# Nanobody design against a Marinitoga cupin domain protein

The target is the (S)-ureidoglycine aminohydrolase cupin domain-containing protein from Marinitoga.

Target sequence: MEDIIKAVDEFFERHPESDFETLELFLYDNFDKKDVEQYLQLLGETILSAESKFKDPMNALLDNEPEVKVIENPSDVLLKKLDVKNWPIWEKEVSTFDWYYEDTEVCYILDGEVIVHTKNYNYKIKKGNLVKFKKGLSCKWEILKPIKKHYNFGITI

Starting nanobody binder, numbered sequentially along its chain: QVQLVESGGGLVQAGDSLRLACAASGITSNIFGMGWFRQAPGKEREYIARINWITDIAYYADSVKGRYTISRDNAKNTAYLQMNSLKPEDTANYYCAAGFLGFRARDEEYYLYWGQGTQVTVSS

Structure prediction before any mutation:
């Protein structure tokens, strides 16, 4: 723990404007995964205990939600609770385009098939899937069959 | 609850020295260091120095490097700022702050607790 704390101090003396992602990469490159996870957990707990005044990047350490969450066979009870049938509809023909999620979006796929390419994984999404895309995700949509979907913002699944 | 109290400010002449103290009470396990900031009239508050309480390593802004020394009392939760060769440009309100774990430790937004400040005035 003390070695990581010293390394963080020295890192920010050399790179005072670096973000969390750069720090995380540095730490995982130089220390054991378990020790880095323990340090990051302590940092997040410290922020929480201080009734956090810090900007969103520090609060993001506490969020362990995946960038894309796919429920392949959502229950009728869940769909009714979310009121999906009253959500607006979006349609798109076969195409490929880049996308950035400025807000978290939840979608229910009525028809079609798409591959959503992310930095770490390619998600196959098709008719009947309920999908959450996390705020801040950069991806590429490769629509294989024309998409029709319900969508909503500012909710989670 | 954490409280920080600065002392040792005053009016001095150019070339003089001053020693500021920052007494901390109610320290919790989530405080791993202290910093000093200053705000001159009509200017934004600036980082000047910090000390890590786990490593005892101190760091300084270029504007004060070589003239200021930060230290702490081993037996007390008190940090000191020794200021030598003072200039009229060092005239400011001096604030101590307590933070955690060193993330962006030159940025005042990453310090949790702040003192009320102590005025240092350096006349020519």
């Amino acid at each position: 723990m003390e070695d990581i704390i010293k390394a963080v101090d020295e890192f920010f003396e050399r790179h005072p404007e670096s973000d969390f992602e750069t720090l995380e990469l540095f730490l995982y490159d130089n220390f054991d995964k378990k020790d880095v996870e323990q340090y990051l957990q302590l940092l997040g707990e410290t922020i929480l205990s201080a009734e956090s005044k810090f900007k969103d990047p520090m609060n993001a350490l506490l969020d362990n939600e995946p960038e894309v969450k796919v429920i392949e066979n959502p229950s009728d009870v869940l769909l009714k609770k979310l009121d999906v049938k009253n959500w607006p509809i979006w349609e798109k023909e076969v195409s490929t385009f880049d996308w950035y999620y400025e807000d978290t979006e939840v979608c229910y796929i009525l028809d079609g098939e798409v591959i959503v390419h992310t930095k770490n994984y390619n998600y196959k999404i098709k008719k009947g899937n309920l999908v959450k895309f996390k705020k801040g995700l950069s991806c590429k949509w490769e629509i294989l069959k024309p998409i029709k979907k319900h969508y909503n913002f500012g909710i989670t699944i | 609850q954490v409280q920080l109290v600065e002392s040792g400010g005053g009016l001095v002449q150019a070339g003089d020295s001053l020693r500021l103290a920052c007494a901390a009470s109610g320290i919790t396990s989530n405080i791993f260091g202290m910093g000093w900031f200053r705000q001159a009239p009509g200017k934004e508050r600036e980082y000047i120095a910090r000390i890590n309480w786990i490593t005892d390593i101190a760091y300084y802004a270029d504007s004060v490097k070589g003239r200021y020394t930060i230290s702490r009392d081993n037996a007390k939760n008190t940090a000191y700022l020794q200021m030598n060769s003072l200039k009229p440009e060092d005239t400011a309100n001096y604030y101590c702050a307590a933070g955690f774990l060193g993330f962006r430790a030159r940025d005042e937004e990453y310090y949790l607790y702040w003192g009320q400040g102590t005025q240092v005035t350096v006349s020519s």

All structures and binding outcomes here are predicted by computation, not measured.

## Round 1

Will Y59F in CDR2 and Y110N in CDR3 let the binder engage the target more strongly?

Result: No, less strongly, by prediction. In the reference, here the starting design, Tyr59 lies against target Asp9 and Glu13, and Tyr110 against target Phe54. The variant gives up a hydroxyl at 59 and a ring at 110, and cannot be placed reliably.

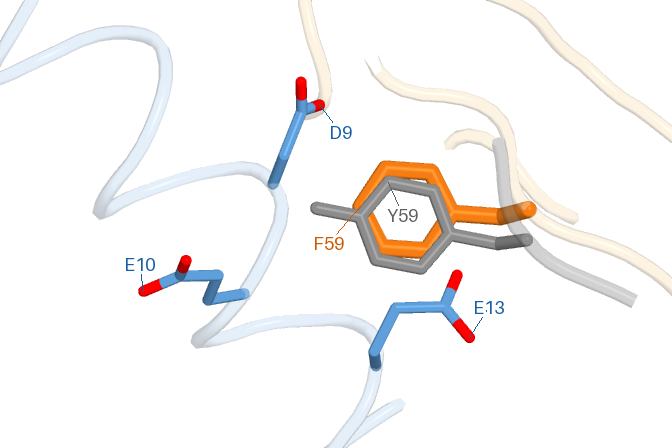
Y59F beside target Asp9, Glu10 and Glu13, with the old side chain gray, the new one orange and target residues blue. Only one of the repeated predictions is pictured each time, with dashes for its possible hydrogen bonds; only those that persist from model to model count as bonds in the text.

## Round 2

Does pairing Y59V with Y110N reduce the binder's predicted hold?

Result: Yes, the modelled hold is reduced. Valine offers less reach toward target Asp9 and Glu13, and the pose is again uncertain. Since both variants carry Y110N, that mutation alone could account for both losses.

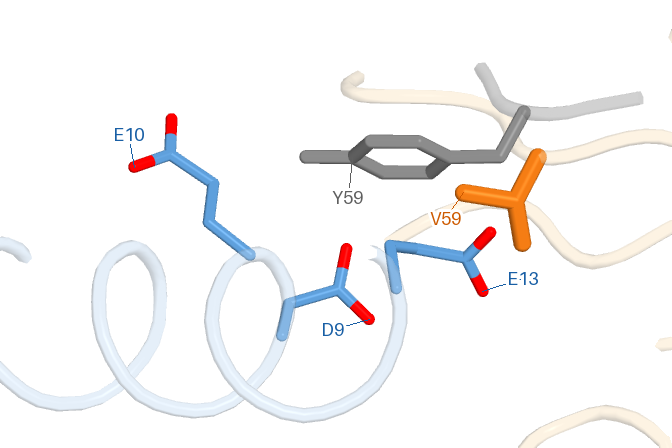
Y59V near target Asp9, Glu10 and Glu13.

## Round 3

Is the CDR3 variant G102A, Y110H, Y111I predicted to bind worse than the reference?

Result: Yes, it is predicted to be worse. Gly102 grazes target Val8, Asp9 and Phe12, while Tyr110 rests on target Phe54 and Tyr111 brushes it. Shrinking both tyrosines may weaken that aromatic patch, but no dependable pose emerges to check.

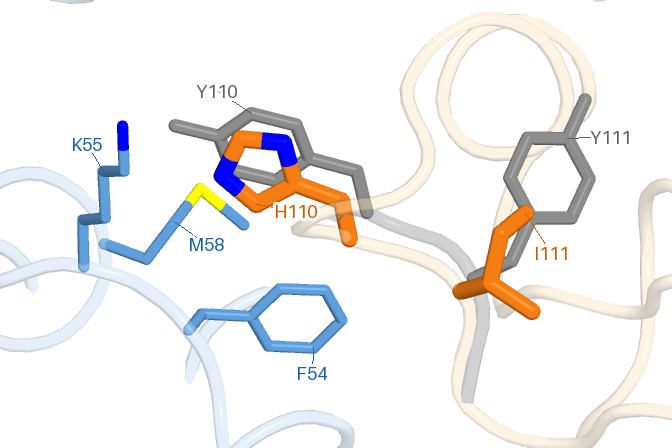
Y110H and Y111I laid onto the reference pose, near target Phe54, Lys55 and Met58.

## Round 4

True or false: A105P and Y111W, both in CDR3, would cost the binder some predicted binding.

Result: False; it gains a great deal of predicted binding. Ala105 has no consistent partner, whereas Pro105 sits against target Phe12. Proline offers a nonpolar ring and may also stiffen the loop. Trp111 only skims target Lys53, much as Tyr111 skimmed Phe54.

Nearby, binder Leu101 gains target Ile47 and Phe54, while binder Phe100 leaves target Leu43 and Thr46. Neither mutation is tested alone, so the gain belongs to the pair. This variant becomes the reference.

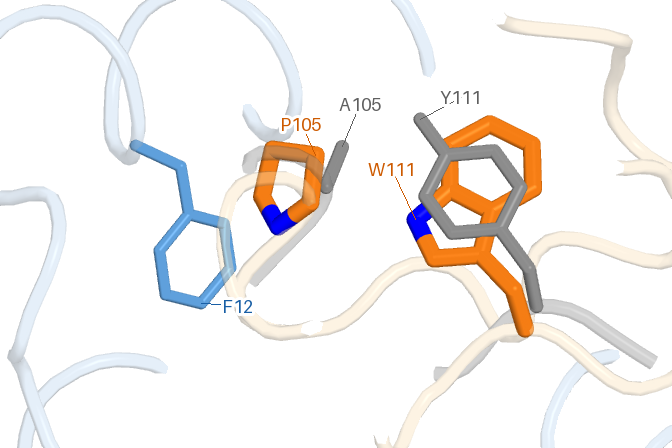
A105P and Y111W, with target Phe12.

## Round 5

What happens to predicted affinity when W53L enters CDR2 and D107N and E109R enter CDR3?

Result: Predicted affinity rises. Positions 53 and 107 make no lasting contact before or after, and 109 stays at the edge of target Phe54, so their contacts do not explain the gain. Removing negative charge might suit this acidic target.

The pose also moves. Binder Asn30 gains target Leu42 and a hydrogen bond to Thr46, and binder Phe100 gains target Tyr39. Binder Ile57 loosens from target Lys6, and Leu101 loses its recent contacts. These mutations are carried forward into the new reference.

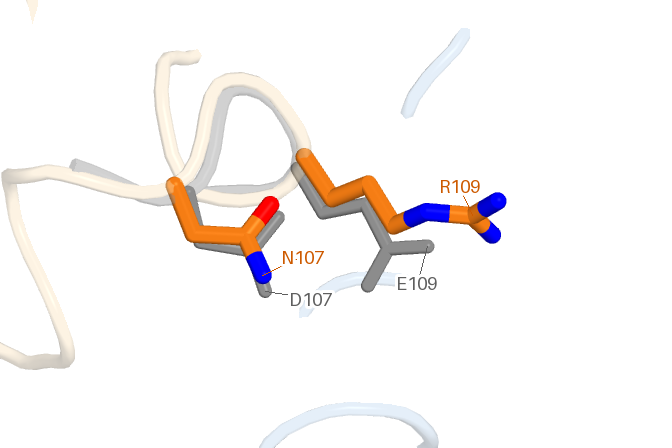
E109R and D107N, with the old binder laid onto the new pose and no target residue close enough to draw.

## Round 6

Will Y59F in CDR2, with R104F and L112F in CDR3, strengthen predicted engagement?

Result: No, predicted engagement is far weaker. Binder Arg104 lies on target Phe12 and hydrogen-bonds to the backbone of Glu17 and Ser18, bonds a phenylalanine side chain cannot make. The variant also alters Tyr59 and adds bulk where Leu112 meets target Ala50. No reliable pose is found.

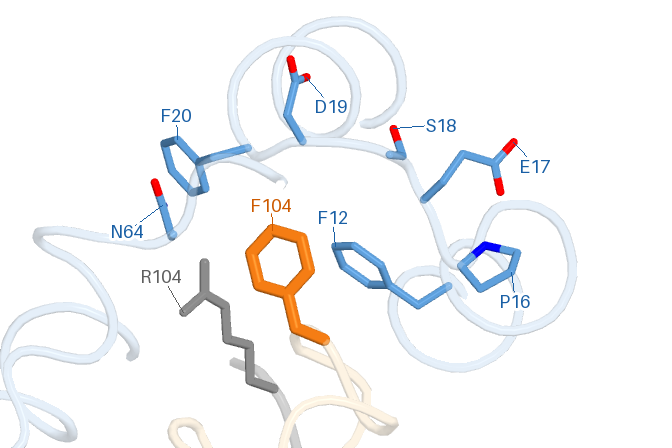
R104F near target Phe12, Glu17 and Ser18.

## Round 7

Do F32K in CDR1, Y59G in CDR2 and Y110W in CDR3 reduce the predicted hold?

Result: Yes, the modelled hold drops sharply. Lys32 forms a salt bridge with target Glu2, replacing Phe32's packing on Ile5 and Leu42. Gly59 hardly reaches target Glu13. Position 110 moves from target Ala60 to Leu43, Ile47 and Leu61, and binder Asn30 loses target Leu42 and Thr46. The new contacts apparently cannot repay these losses.

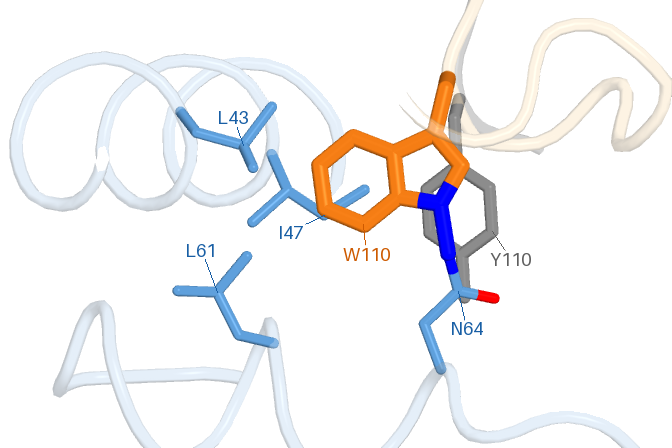
Y110W near target Leu43, Ile47 and Leu61, with the old binder laid onto the new pose.

## Round 8

Is the variant with N30R in CDR1 and G102A and Y110L in CDR3 a worse predicted binder than the reference?

Result: Yes, it is predicted to be much worse. Arg30 only brushes target Leu42 and lacks Asn30's hydrogen bond to Thr46. Ala102 presses on target Ile5 and Val8, and position 110 trades target Ala60 for Ile47. Binder Phe103 leaves target Asp19 and Phe20, and binder Arg104 loses its bond to target Glu17, suggesting that CDR3 is displaced.

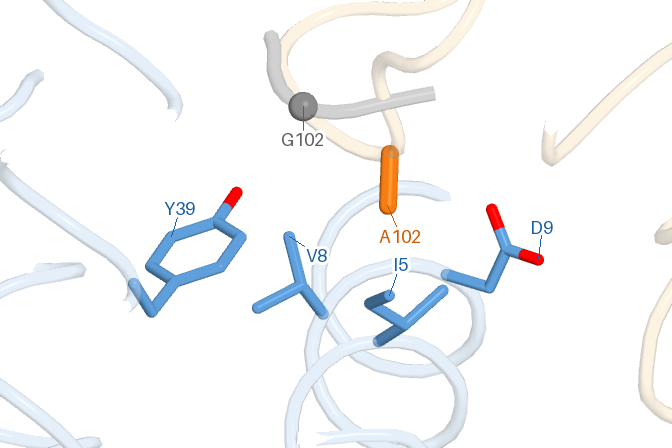
G102A among target Ile5, Val8, Asp9 and Tyr39, with the old binder laid onto the new pose.

## Round 9

True or false: N30G in CDR1, with Y110G and W111L in CDR3, would cost predicted binding.

Result: True, much predicted binding is lost. The glycines remove the side chains that meet target Leu42 and Thr46 (Asn30) and Ala60 (Tyr110), and may loosen both loops. Trp111 has only glancing contact with target Phe54. The variant's placement is uncertain.

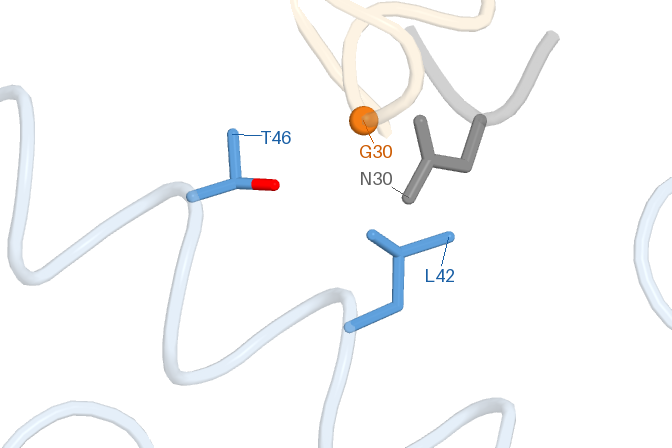
N30G beside target Leu42 and Thr46.

## Round 10

What happens to predicted affinity with Y59R in CDR2 and R109H in CDR3?

Result: Predicted affinity falls steeply. Arginine might seem suited to an acidic helix, yet Arg59 keeps only target Glu13, losing Asp9 and forming no salt bridge. His109 drifts from target Phe54. Binder Arg50 loses its hydrogen bond to the target's Asp9 backbone, so a second arginine here may disturb the first.

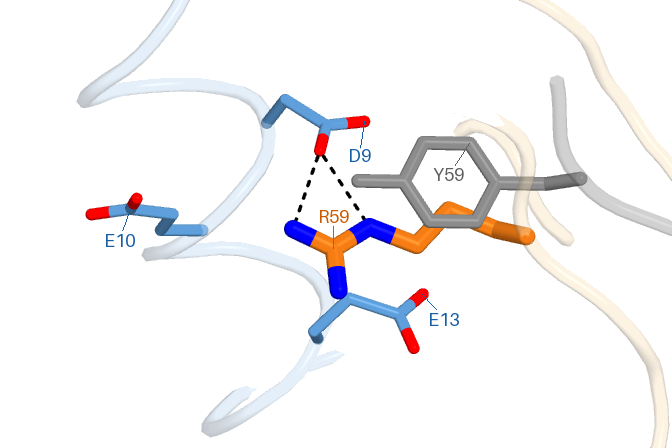
Y59R beside target Asp9, Glu10 and Glu13.

## Round 11

Will I57T in CDR2, with F100L and G102P in CDR3, strengthen predicted engagement?

Result: No, predicted engagement is weaker. Thr57 loses Ile57's faint contact with target Lys6 and Glu10. Phe100 spans target Tyr39, Leu42, Leu43 and Thr46, but the smaller Leu100 keeps only Thr46. Pro102 meets target Ile5, Val8 and Asp9, and its backbone hydrogen-bonds to Tyr39. However, the pose moves and binder Asn30 loses its contacts, which may outweigh those gains.

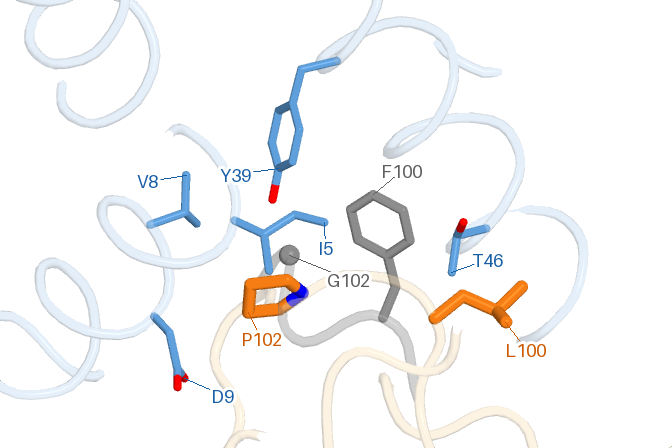
G102P and F100L near target Ile5, Val8, Asp9, Tyr39 and Thr46, with the old binder laid onto the new pose.

## Round 12

Do R50I in CDR2 and G102D and R104H in CDR3 reduce the predicted hold?

Result: Yes, the modelled hold is greatly reduced. Isoleucine cannot replace Arg50's salt bridges with target Asp9 and Glu13, and histidine probably falls short of Arg104's backbone partners. Asp102 would bring charge into largely nonpolar surroundings. Without a trustworthy pose, these explanations remain inferences.

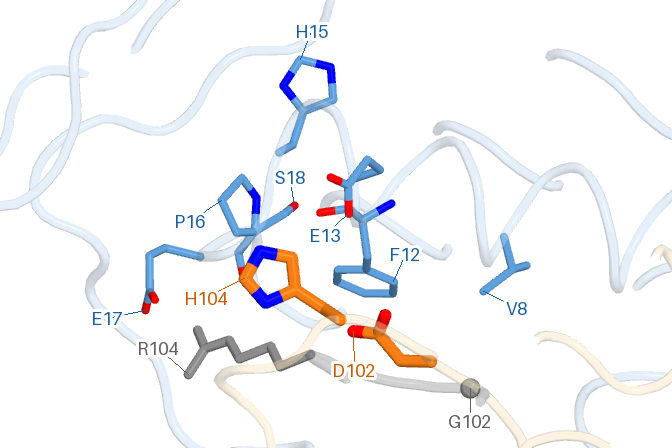
R104H and G102D laid onto the reference pose, near target Val8, Phe12, Glu17 and Ser18.

## Round 13

Is the variant with Y59R in CDR2 and F100Y and F103T in CDR3 predicted to bind worse than the reference?

Result: Yes, far worse by prediction. Binder Phe103 nestles among target Phe12, Asp19, Phe20 and Leu61, a space threonine is unlikely to fill. Tyr100 adds a hydroxyl near the target's leucines, and Tyr59's ring is gone too. No pose is convincing.

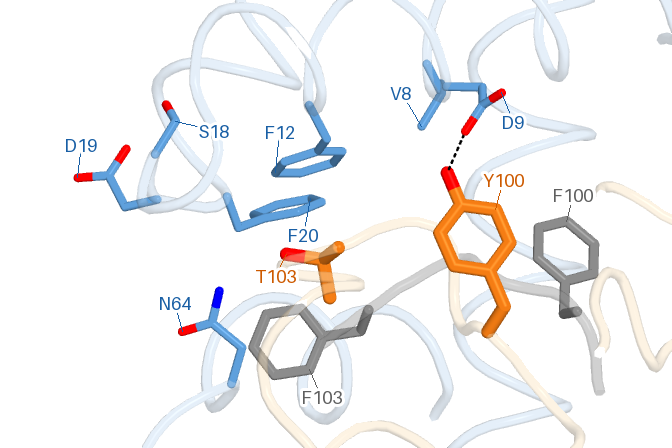
F103T and F100Y, with target Val8, Phe12, Asp19 and Phe20.

## Round 14

True or false: Y59Q in CDR2 and L112W in CDR3 would cost predicted binding.

Result: True, the predicted loss is large. Glutamine lacks the flat face that Tyr59 presents to target Asp9 and Glu13, and tryptophan may crowd Leu112's spot on target Ala50. The model settles on no reliable placement.

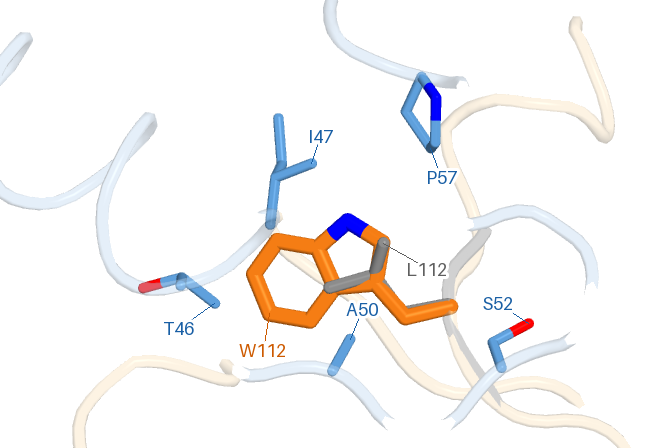
L112W laid onto the reference pose, near target Thr46, Ile47 and Ala50.

## Round 15

What happens to predicted affinity with N30K in CDR1, Y59D in CDR2 and L112T in CDR3?

Result: Predicted affinity falls a long way. Lysine may not reproduce Asn30's bond to target Thr46, Asp59 would face the like charges of target Asp9 and Glu13, and Thr112 offers target Ala50 less nonpolar surface. The pose is unresolved.

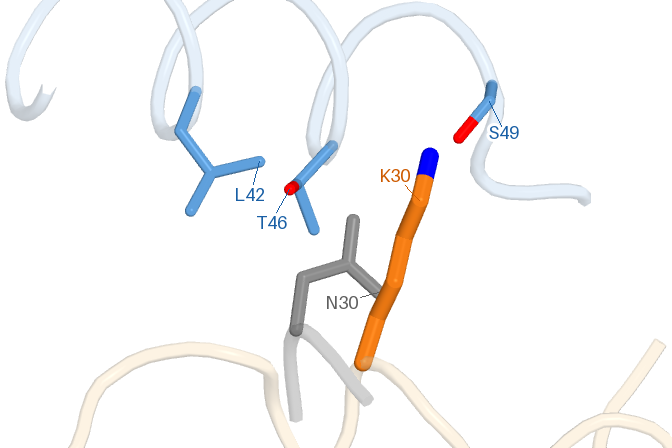
N30K laid onto the reference pose, near target Leu42, Thr46 and Ser49.

## The best design

The round 5 variant is best overall, carrying W53L, A105P, D107N, E109R and Y111W. It is predicted to bind far better than the start, with moderate confidence in its interface.

Final sequence: QVQLVESGGGLVQAGDSLRLACAASGITSNIFGMGWFRQAPGKEREYIARINLITDIAYYADSVKGRYTISRDNAKNTAYLQMNSLKPEDTANYYCAAGFLGFRPRNERYWLYWGQGTQVTVSS

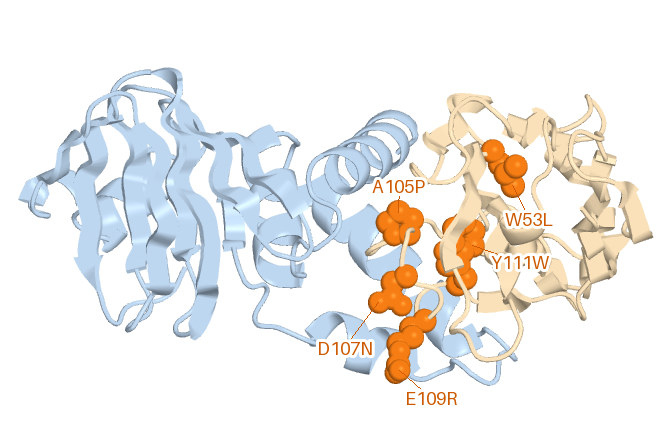
The final complex, target pale blue and binder pale orange, with side chains that differ from the start as orange spheres.

## What this target wants

The predictions favor aromatic rings at binder positions 32, 100 and 103, covering nonpolar target residues such as Ile5, Leu42, Leu43, Phe12 and Phe20. Binder Pro105 adds packing on target Phe12.

Along the target's acidic Asp9 and Glu13, they favor binder Arg50 and Arg106 for salt bridges, Asn52 for a hydrogen bond and Tyr59 for packing. Binder Arg104 supplies hydrogen bonds to the target's Glu17–Ser18 backbone, and Asn30 to target Thr46.

They disfavor adding a side chain at binder Gly102, replacing Tyr59 or Tyr110, resizing Leu112, or trading established packing for a new charge. Every round combines mutations, so these preferences for individual positions remain inferences.